# An antibody Fv against the Vibrio PTS glucose transporter subunit IIB

The target, subunit IIB of a Vibrio PTS glucose transporter, or one domain of it: MIDKIRQFFNFLVRVNPNIGQETDGIVKAVGGLENIVHSGACATRLRLQLNDSALVDVDYLKCNGAFGVVLLDKSNVQIIYGVKANNYAQEIDARLQAL

The starting antibody Fv: VH: QVQLVQSGAEVKKPGASVKVSCKASGYTFTNLYTHWVRQAPGQGLEWMGRITLNEDDIKYAPRLQDRVTMTRDTSTSTVYMELSSLRSEDTAVYYCARKYTQFGYETVVWGQGTTVTVSS VL: DVVMTQSPLSLPVTLGQPASISCKSSQSLLNSNGNTYLNWFQQRPGQSPRRLIYKFSNRDSGVPDRFSGSGSGTDFTLKISRVEAEDVGVYYCMQALQLPNTFGQGTRLEIK

The two are predicted to dock like this:
């Protein structure tokens, strides 16, 4: 009972315990952390500036939670994730920034 | 091979400033942050701040933010840390460090350290 | 600031024997994303620091598998399964959850 109540409250405060693992897949699918220049989000989209957008594995992203993938040009991709987009951007930023 | 090469040792008087350089050579990612960490003689490690090469996203340790300035020169893959109003407790070895990652391989590359001695 | 407390501060060990270093943080290092932001560093005499472990249990590339990290929340452990002569040095934990990043005081490992 307490664990079910805790899970309900975690849902209400939008705790997403799988963000780290899901971000591992995203980072790999966009060519690795070394390919990511800048990470951000708006509303429902993860926005990535890349060194080379040709490295993006579009099929993997679509099969693993992305509602859509928009390759804007050689350096920019937008990935539609809905409410999780900001969580992924923050996690990617943390990885780019961390020692 | 990725290397971080720092400028040489400095001897300074209290009240002066010091500027330490950290140049990346070999494999260089402009999107990854360079961190500065210092170590006073016989003491532990103190994080000072971080900067990226490709944009001015800079964070300083609050304890040092009034005296530390970090800058970069992307054309030479070099970052700089300048510490002003030097005090004797600023005597330390100053290190730069940067994450290295490729194909799931991850580690941190460190500069060789720059000894700064502040004495009257 | 998050305070990182290590024990022991001095750790004499016999070659070939295991060693264990504790690190405690003043607040949880578990992020809402499910990651725990605790790193371990090694500093050999006269050398720059070297990261051994990131996110409490992940070994950096090139770090021998005799090094392992474990823990949760606020309590973390670095283990060396069989100490070798090259393991002499000072070991630091560091939290990477909040700025400023903060280090433990260090644990000096030496061969007795």
């Amino acid at each position: 009972m307490i664990d079910k109540i805790r899970q309900f409250f975690n849902f209400l405060v939008r705790v997403n315990p799988n963000i780290g693992q899901e971000t591992d897949g995203i980072v790999k699918a966009v060519g690795g952390l070394e390919n990511i220049v800048h990470s951000g989000a708006c509303a429902t989209r993860l926005r990535l500036q890349l060194n080379d957008s040709a490295l993006v594995d579009v099929d993997y992203l679509k099969c693993n939670g992305a509602f859509g993938v928009v390759l804007l040009d050689k350096s920019n991709v937008q990935i539609i994730y809905g409410v999780k987009a900001n969580n992924y951007a923050q996690e990617i930023d943390a990885r780019l920034q961390a020692l | 091979q990725v290397q971080l090469v720092q400028s040489g040792a400095e001897v300074k008087k209290p009240g002066a400033s010091v500027k330490v350089s950290c140049k990346a050579s070999g494999y260089t990612f402009t999107n990854l942050y360079t961190h500065w960490v210092r170590q006073a003689p016989g003491q532990g490690l103190e994080w000072m701040g971080r900067i990226t090469l490709n944009e001015d996203d800079i964070k300083y340790a609050p304890r040092l933010q009034d005296r530390v300035t970090m800058t970069r020169d992307t054309s030479t893959s070099t970052v700089y840390m300048e510490l002003s109003s030097l005090r004797s407790e600023d005597t330390a070895v100053y290190y730069c460090a940067r994450k290295y990652t490729q194909f799931g391989y991850e580690t941190v590359v460190w500069g060789q350290g720059t000894t700064v001695t502040v004495s009257s | 600031d998050v305070v990182m407390t290590q024990s022991p501060l001095s750790l004499p060990v016999t070659l070939g024997q295991p060693a264990s270093i504790s690190c405690k943080s003043s607040q949880s290092l578990l992020n809402s994303n499910g990651n725990t932001y605790l790193n371990w560093f090694q500093q050999r005499p006269g050398q720059s620091p070297r990261r051994l472990i990131y996110k409490f249990s992940n070994r950096d590339s090139g770090v021998p598998d005799r090094f392992s990290g474990s823990g949760s929340g606020t309590d973390f452990t670095l283990k060396i399964s069989r100490v070798e002569a090259e393991d002499v040095g000072v070991y630091y934990c560091m939290q990477a959850l909040q700025l400023p990043n903060t280090f433990g005081q260090g644990t000096r490992l030496e061969i007795k």

Binder residues are marked heavy or light, and all others belong to the target. Numbering runs sequentially along each chain and follows no antibody scheme.

The starting site has three parts. The heavy chain's CDR-H1 and CDR-H3 loops meet the target around L33, E34, I36 and V37. CDR-L1 reaches from target N16 and G20 across to E91 on the last helix. The end of that helix and the tail, R95 to L99, lie between the two antibody chains.

Nothing here is measured in a lab: both the structures and the effect of each swap are computed predictions. Every step is made on the best design so far, called the reference, and compared with it.

## The target's tail, E91 and E34

With light M94G in place, predicted binding falls. The methionine in CDR-L3 rests against target L99, whereas the glycine cannot be placed with confidence. Lost hydrophobic contact with the terminal leucine is a plausible cause, though the uncertain structure makes this tentative. The starting design remains the reference.

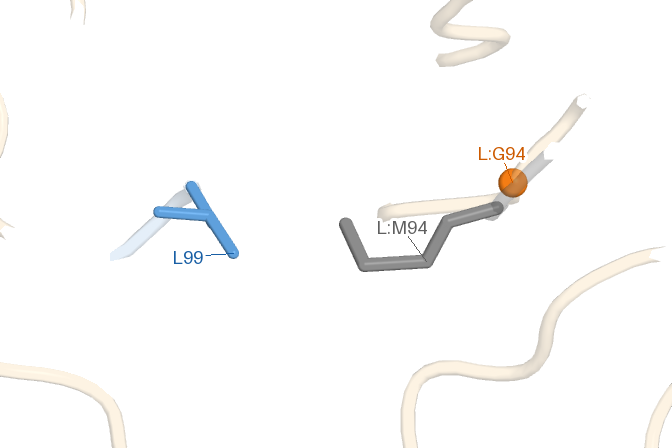
Light M94G beside target L99, with the old side chain in gray, the new one in orange and the target in blue. Each close-up shows one of several predicted models, with close polar atoms joined by dashes; a bond that most other predictions lack is treated as absent in the text.

Following light N35T, the binder is predicted to bind much more strongly. Both side chains hydrogen-bond to target E91, so the differences lie elsewhere: new hydrogen bonds join light N31 to E91, light N33 to the N87 backbone, and heavy T101 to E34. Threonine, branched close to the backbone, may settle CDR-L1 into a shape that helps its neighbors. This design becomes the reference.

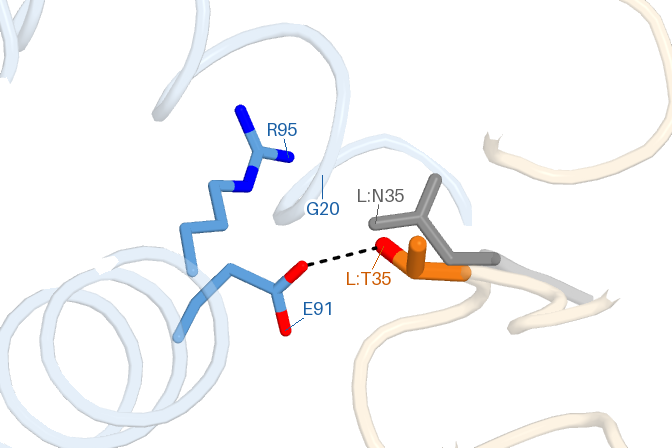
Light N35T with target G20, E91 and R95.

Let's talk about heavy F29N. It makes little difference to predicted binding. Like the phenylalanine, the asparagine lies against target E34, and it adds a hydrogen bond to that residue's backbone. An extra bond need not be a net gain, since polar groups give up water to form it. The swap is not kept.

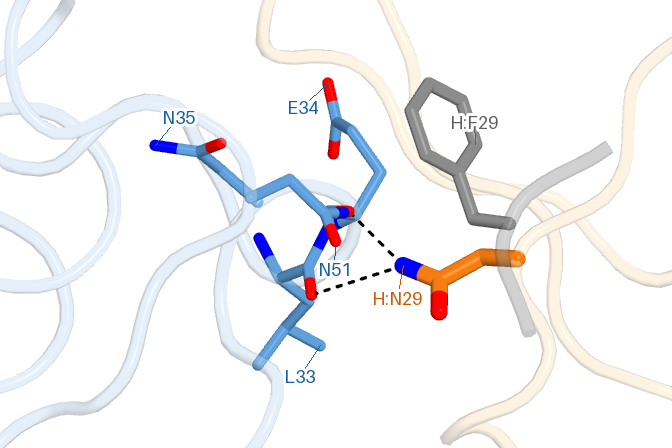
Heavy F29N with target L33, E34, N35 and N51.

Under light Y37K, the modelled affinity moves sharply downward. The tyrosine's hydrogen bond to target E91 becomes a salt bridge, but the lysine also sits near the positive R95. Contacts shift elsewhere too, with heavy H35 losing its bond to the Q97 backbone and heavy V108 leaving L99. Repulsion and a disturbed tail probably outweigh the new ion pair, and the reference stands.

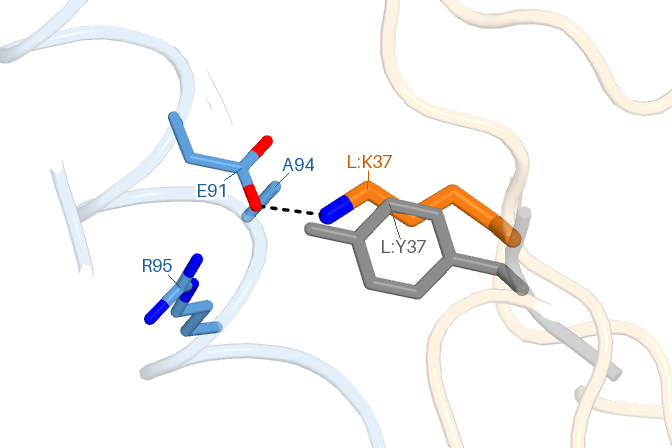
Light Y37K with target E91, A94 and R95.

Owing to light N33Y/Y37W, the predicted complex strengthens. Light Y33 retains the asparagine's contact with target I19 and its backbone bond to G20. It now lies against N87 and E91 and hydrogen-bonds to N87 and Q90, while light W37 covers A94, R95 and A98. Both positions give up a hydrogen bond to E91, suggesting that broad aromatic contact suits this helix, although neither swap can be credited alone. The pair joins light N35T in the reference.

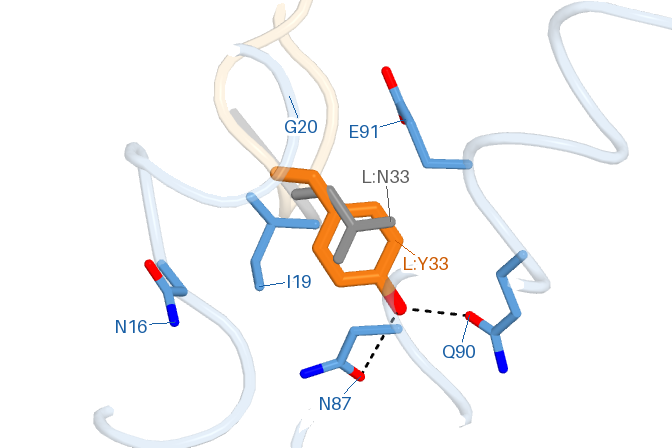
Light N33Y with target N16, I19, G20, N87, Q90 and E91.

## The loop tips near target E34 and N16

With heavy Q102P in place, computed binding stays about level. The glutamine only grazes target E34, and the proline has no lasting contact. Heavy T101 and heavy F103 lose hydrogen bonds to E34, while heavy L32 gains contact with L33 and E34, so the shifts may roughly cancel. The reference keeps its glutamine.

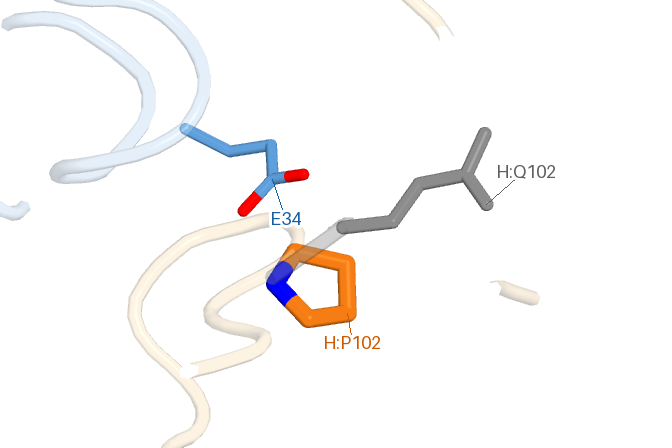
Heavy Q102P with target E34.

Following light S32T/M94I, the binder is expected to bind more weakly. Light T32 just brushes target V15 and N16, without the serine's backbone bond to N16, and light I94 makes none of the methionine's steady contact with L99. Either swap could be responsible, but the earlier glycine result points toward light 94, where a long, flexible side chain may be needed to reach the tail. Neither is kept.

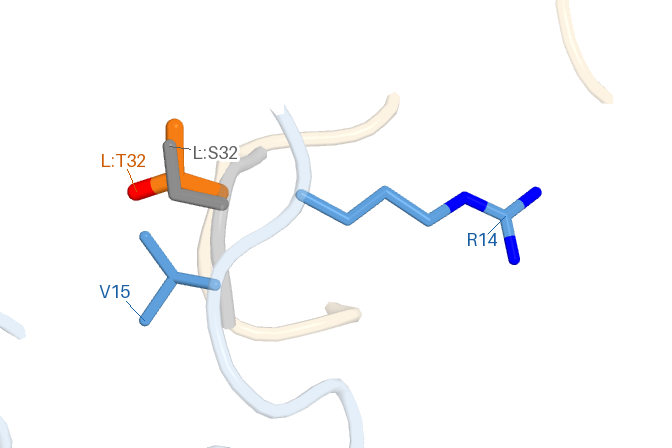
Light S32T with target R14 and V15.

## Along the last helix, from target N87 to the tail

Let's talk about heavy Y33H/K99Y. It badly hurts predicted binding. Heavy H33 still touches target Q97, but exchanges the tyrosine's packing against L96 for a hydrogen bond to its backbone. Heavy K99 bonds to the backbone of R95 and A98, whereas its replacement leans on L33. Carbonyls exposed at the end of a helix suit a positive amine, so losing the lysine is a likely cost, though this step does not isolate it. The pair is dropped.

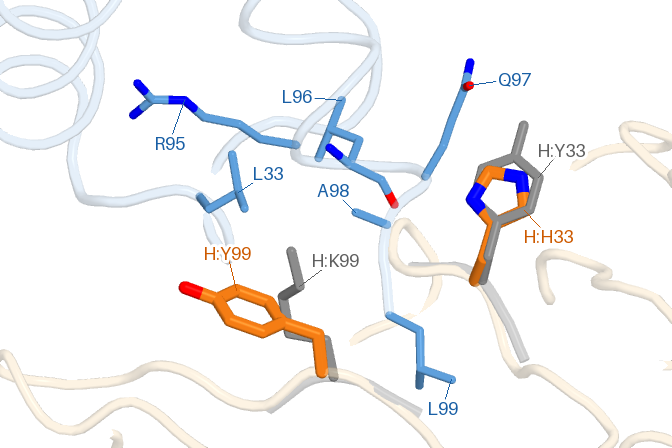
Heavy Y33H/K99Y with target L33 and R95 through L99.

Under heavy Y33F together with light Y33V, the computed affinity moves downward. Heavy F33 preserves the contacts with target L96 and Q97. Light V33 still touches I19, N87 and E91, but loses the hydrogen bonds to G20, N87 and Q90. The light swap therefore looks like the costlier one, without being proven so. Both tyrosines stay.

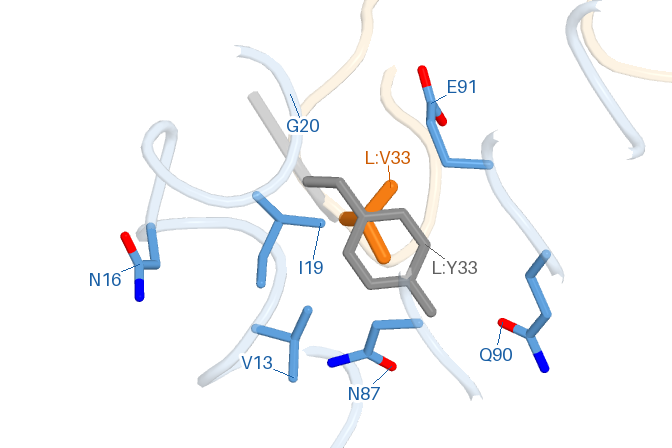
Light Y33V with target residues including I19, G20, N87, Q90 and E91.

Owing to heavy H35G, the modelled complex weakens greatly. The histidine hydrogen-bonds to the backbone of target Q97 and presses against A98 and L99, while glycine hardly reaches A98. Heavy Y33 and heavy K99 find new contacts along the tail, but these apparently cannot replace a ring that both fills space and supplies a polar partner. The histidine stays.

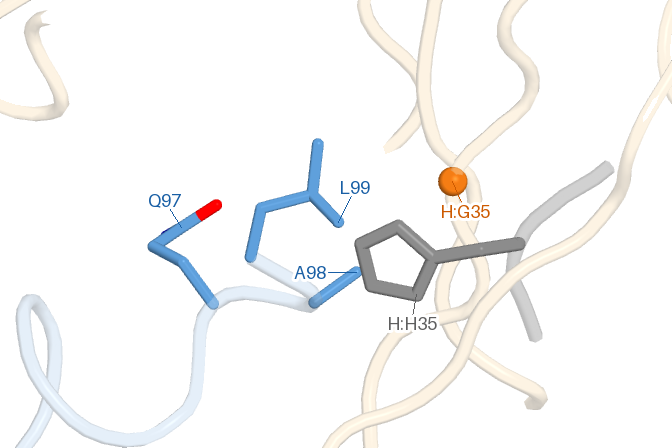
Heavy H35G with target Q97, A98 and L99.

With heavy T34M in place, predicted binding stays essentially level. Neither residue makes a lasting contact with the target, and heavy N31 loses a bond to the I36 backbone at no evident cost. Adjacent side chains often point opposite ways, which may explain such tolerance right beside heavy H35. The reference is unchanged.

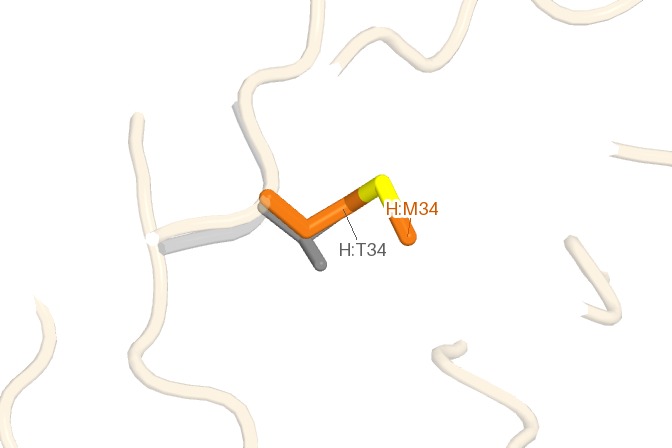
Heavy T34M, with no target residue near enough to be drawn.

## CDR-L1 and CDR-H3, on either side of the site

Following heavy T101R together with light Y33E, the binder is predicted to bind far more weakly. Heavy R101 touches target L33 and E34 but lacks the threonine's hydrogen bonds to E34, despite its complementary charge. Light E33 keeps most of the tyrosine's contacts, loses the bond to Q90, and puts a negative charge against E91. Crowding at the first position or repulsion at the second could explain the result. Neither swap is kept.

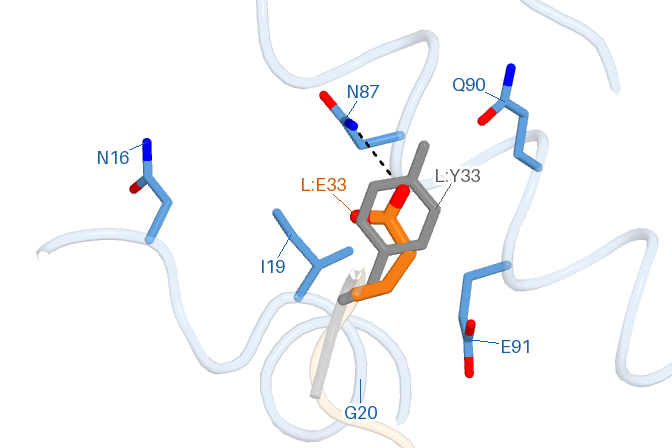
Light Y33E with target N16, I19, G20, N87, Q90 and E91.

Let's talk about light N31S/W37Y. It hurts modelled binding. The shorter light S31 loses the hydrogen bond to target E91. The restored light Y37 regains its own bond to E91, but gives up the tryptophan's coverage of A94, R95 and A98. This fits the idea that packing along the helix matters, although the serine may share the blame. The reference holds.

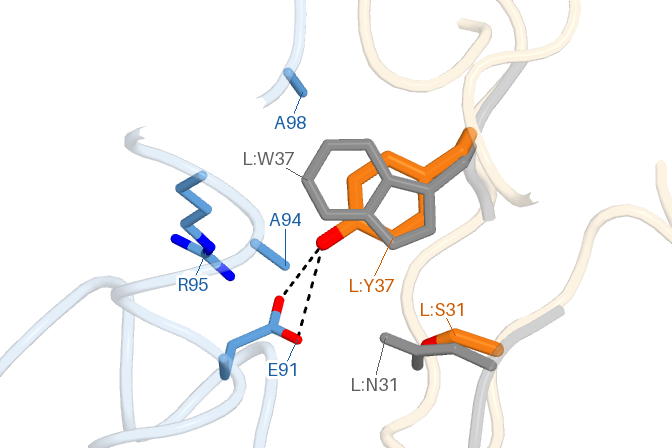
Light N31S/W37Y with target E91, A94, R95 and A98.

Under light S32G, the predicted affinity scarcely moves. The backbone bond to target N16 disappears, leaving a glancing contact with V15. That bond seems dispensable, which adds to the suspicion that the isoleucine causes the loss in light S32T/M94I. The serine remains in the reference.

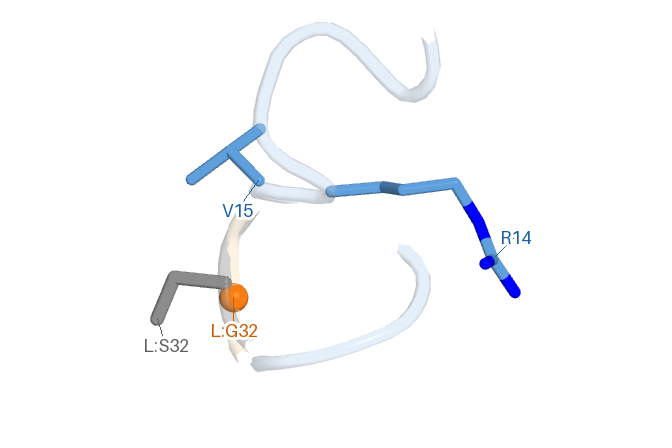
Light S32G with target R14 and V15.

With heavy F103G and light S32E together, the computed complex stays about as strong as before. Heavy 103 bonds to target E34 through its own backbone, which glycine can also do. Light E32 loses the N16 bond and only skims V13, V15 and Q90. Neither original side chain appears to contribute much in this reference, and the pair is not carried forward.

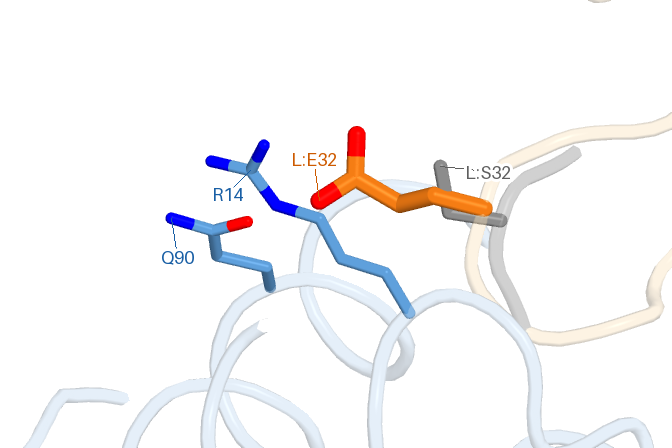
Light S32E with target R14 and Q90.

## CDR-H3 and target G31 to E34

With heavy T101D in place, predicted binding rises. The threonine touches target L33 and hydrogen-bonds to E34. The aspartate nestles against G32 and L33, makes backbone-to-backbone bonds with L33 and E34, and bonds through its side chain to the L33 backbone. Heavy T30 gains bonds to the L33 and I36 backbones, while heavy N31 loses a bond to I36 and heavy F103 its bond to E34.

An acid near E34 might look unpromising, but L33 begins a short helical turn, where exposed backbone NH groups suit a carboxylate. The aspartate may be capping that turn. This design becomes the reference.

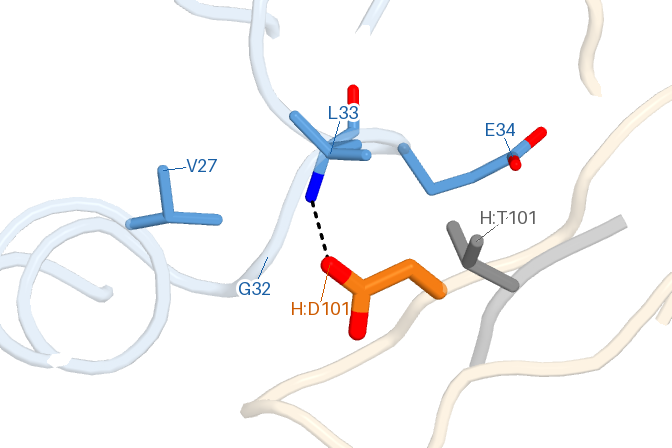
Heavy T101D with target V27, G32, L33 and E34.

Following heavy F103L, the binder is expected to bind about as strongly as before. In the new reference, the phenylalanine touches target G31 and L55 and has a backbone bond to G31. Leucine keeps the G31 contacts but loses L55, and light S32 lets go of N16. The ring again seems optional, and the reference is unchanged.

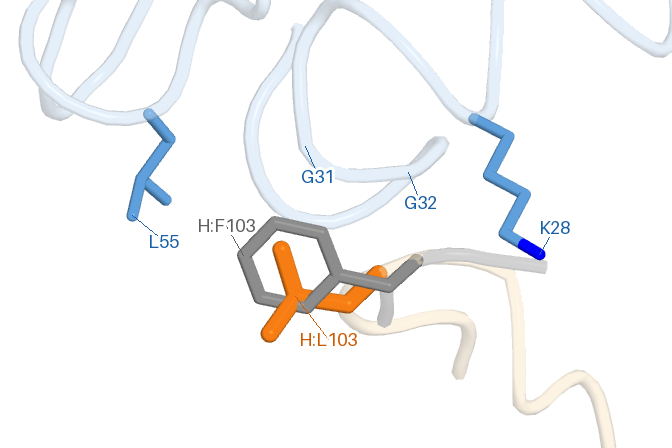
Heavy F103L with target K28, G31, G32 and L55.

Let's talk about heavy Q102F/E106D. It severely hurts predicted binding. Heavy F102 settles against target E34, where the glutamine has only faint contact, and heavy D106 loses the glutamate's slight touch on L33. These small changes do not explain so large a drop. Heavy T30 and heavy N31 also lose bonds to the I36 backbone, and heavy A97 leaves L99, so an altered CDR-H3 may be shifting the wider fit. The pair is dropped.

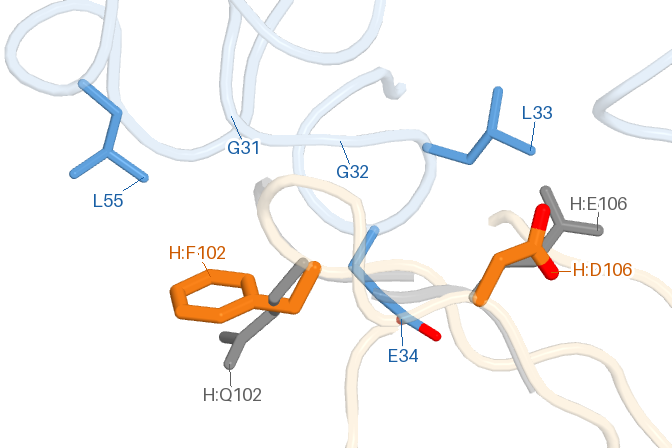
Heavy Q102F/E106D with target G31, G32, L33, E34 and L55.

## The whole interface

The best design carries light N33Y/N35T/Y37W and heavy T101D. It is predicted to bind far better than the start, and its interface is modelled with confidence.

Its sequence: VH: QVQLVQSGAEVKKPGASVKVSCKASGYTFTNLYTHWVRQAPGQGLEWMGRITLNEDDIKYAPRLQDRVTMTRDTSTSTVYMELSSLRSEDTAVYYCARKYDQFGYETVVWGQGTTVTVSS VL: DVVMTQSPLSLPVTLGQPASISCKSSQSLLNSYGTTWLNWFQQRPGQSPRRLIYKFSNRDSGVPDRFSGSGSGTDFTLKISRVEAEDVGVYYCMQALQLPNTFGQGTRLEIK

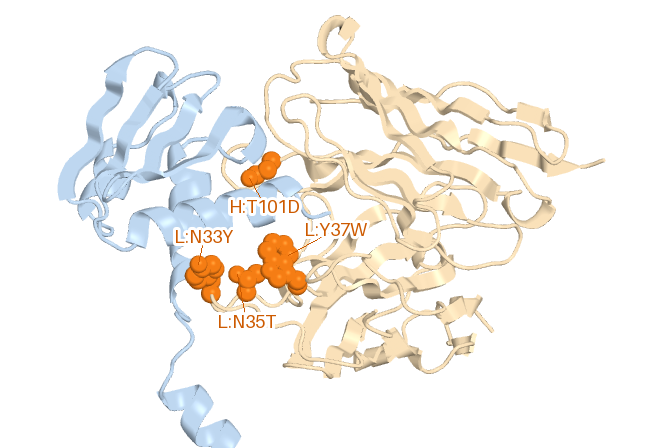
The final complex, with the target in pale blue, the binder in pale orange and the side chains that differ from the start as orange spheres.

At the target's tail, the predictions favor a filled pocket with partners for the exposed backbone. Histidine at heavy 35 and methionine at light 94 each have support from a single swap, and lysine at heavy 99 from a paired one.

Along the helix from target N87 to R95, they favor large aromatics, with tyrosine at light 33 and tryptophan at light 37, though the gain is seen only for the two together. Around E91 they favor neutral hydrogen-bond donors, clearly threonine at light 35 and possibly asparagine at light 31. At the turn from target G32 to E34, they favor a short acceptor that can meet the backbone, namely aspartate at heavy 101.

Heavy 29, 34 and 103 and light 32 appear to leave room for variation. The predictions argue against hollowing out the tail pocket or placing lysine at light 37, close to target R95. From paired swaps, they also suggest caution with valine or glutamate at light 33, with bulky replacements at heavy 99, 101 or 102, and with shortening heavy E106.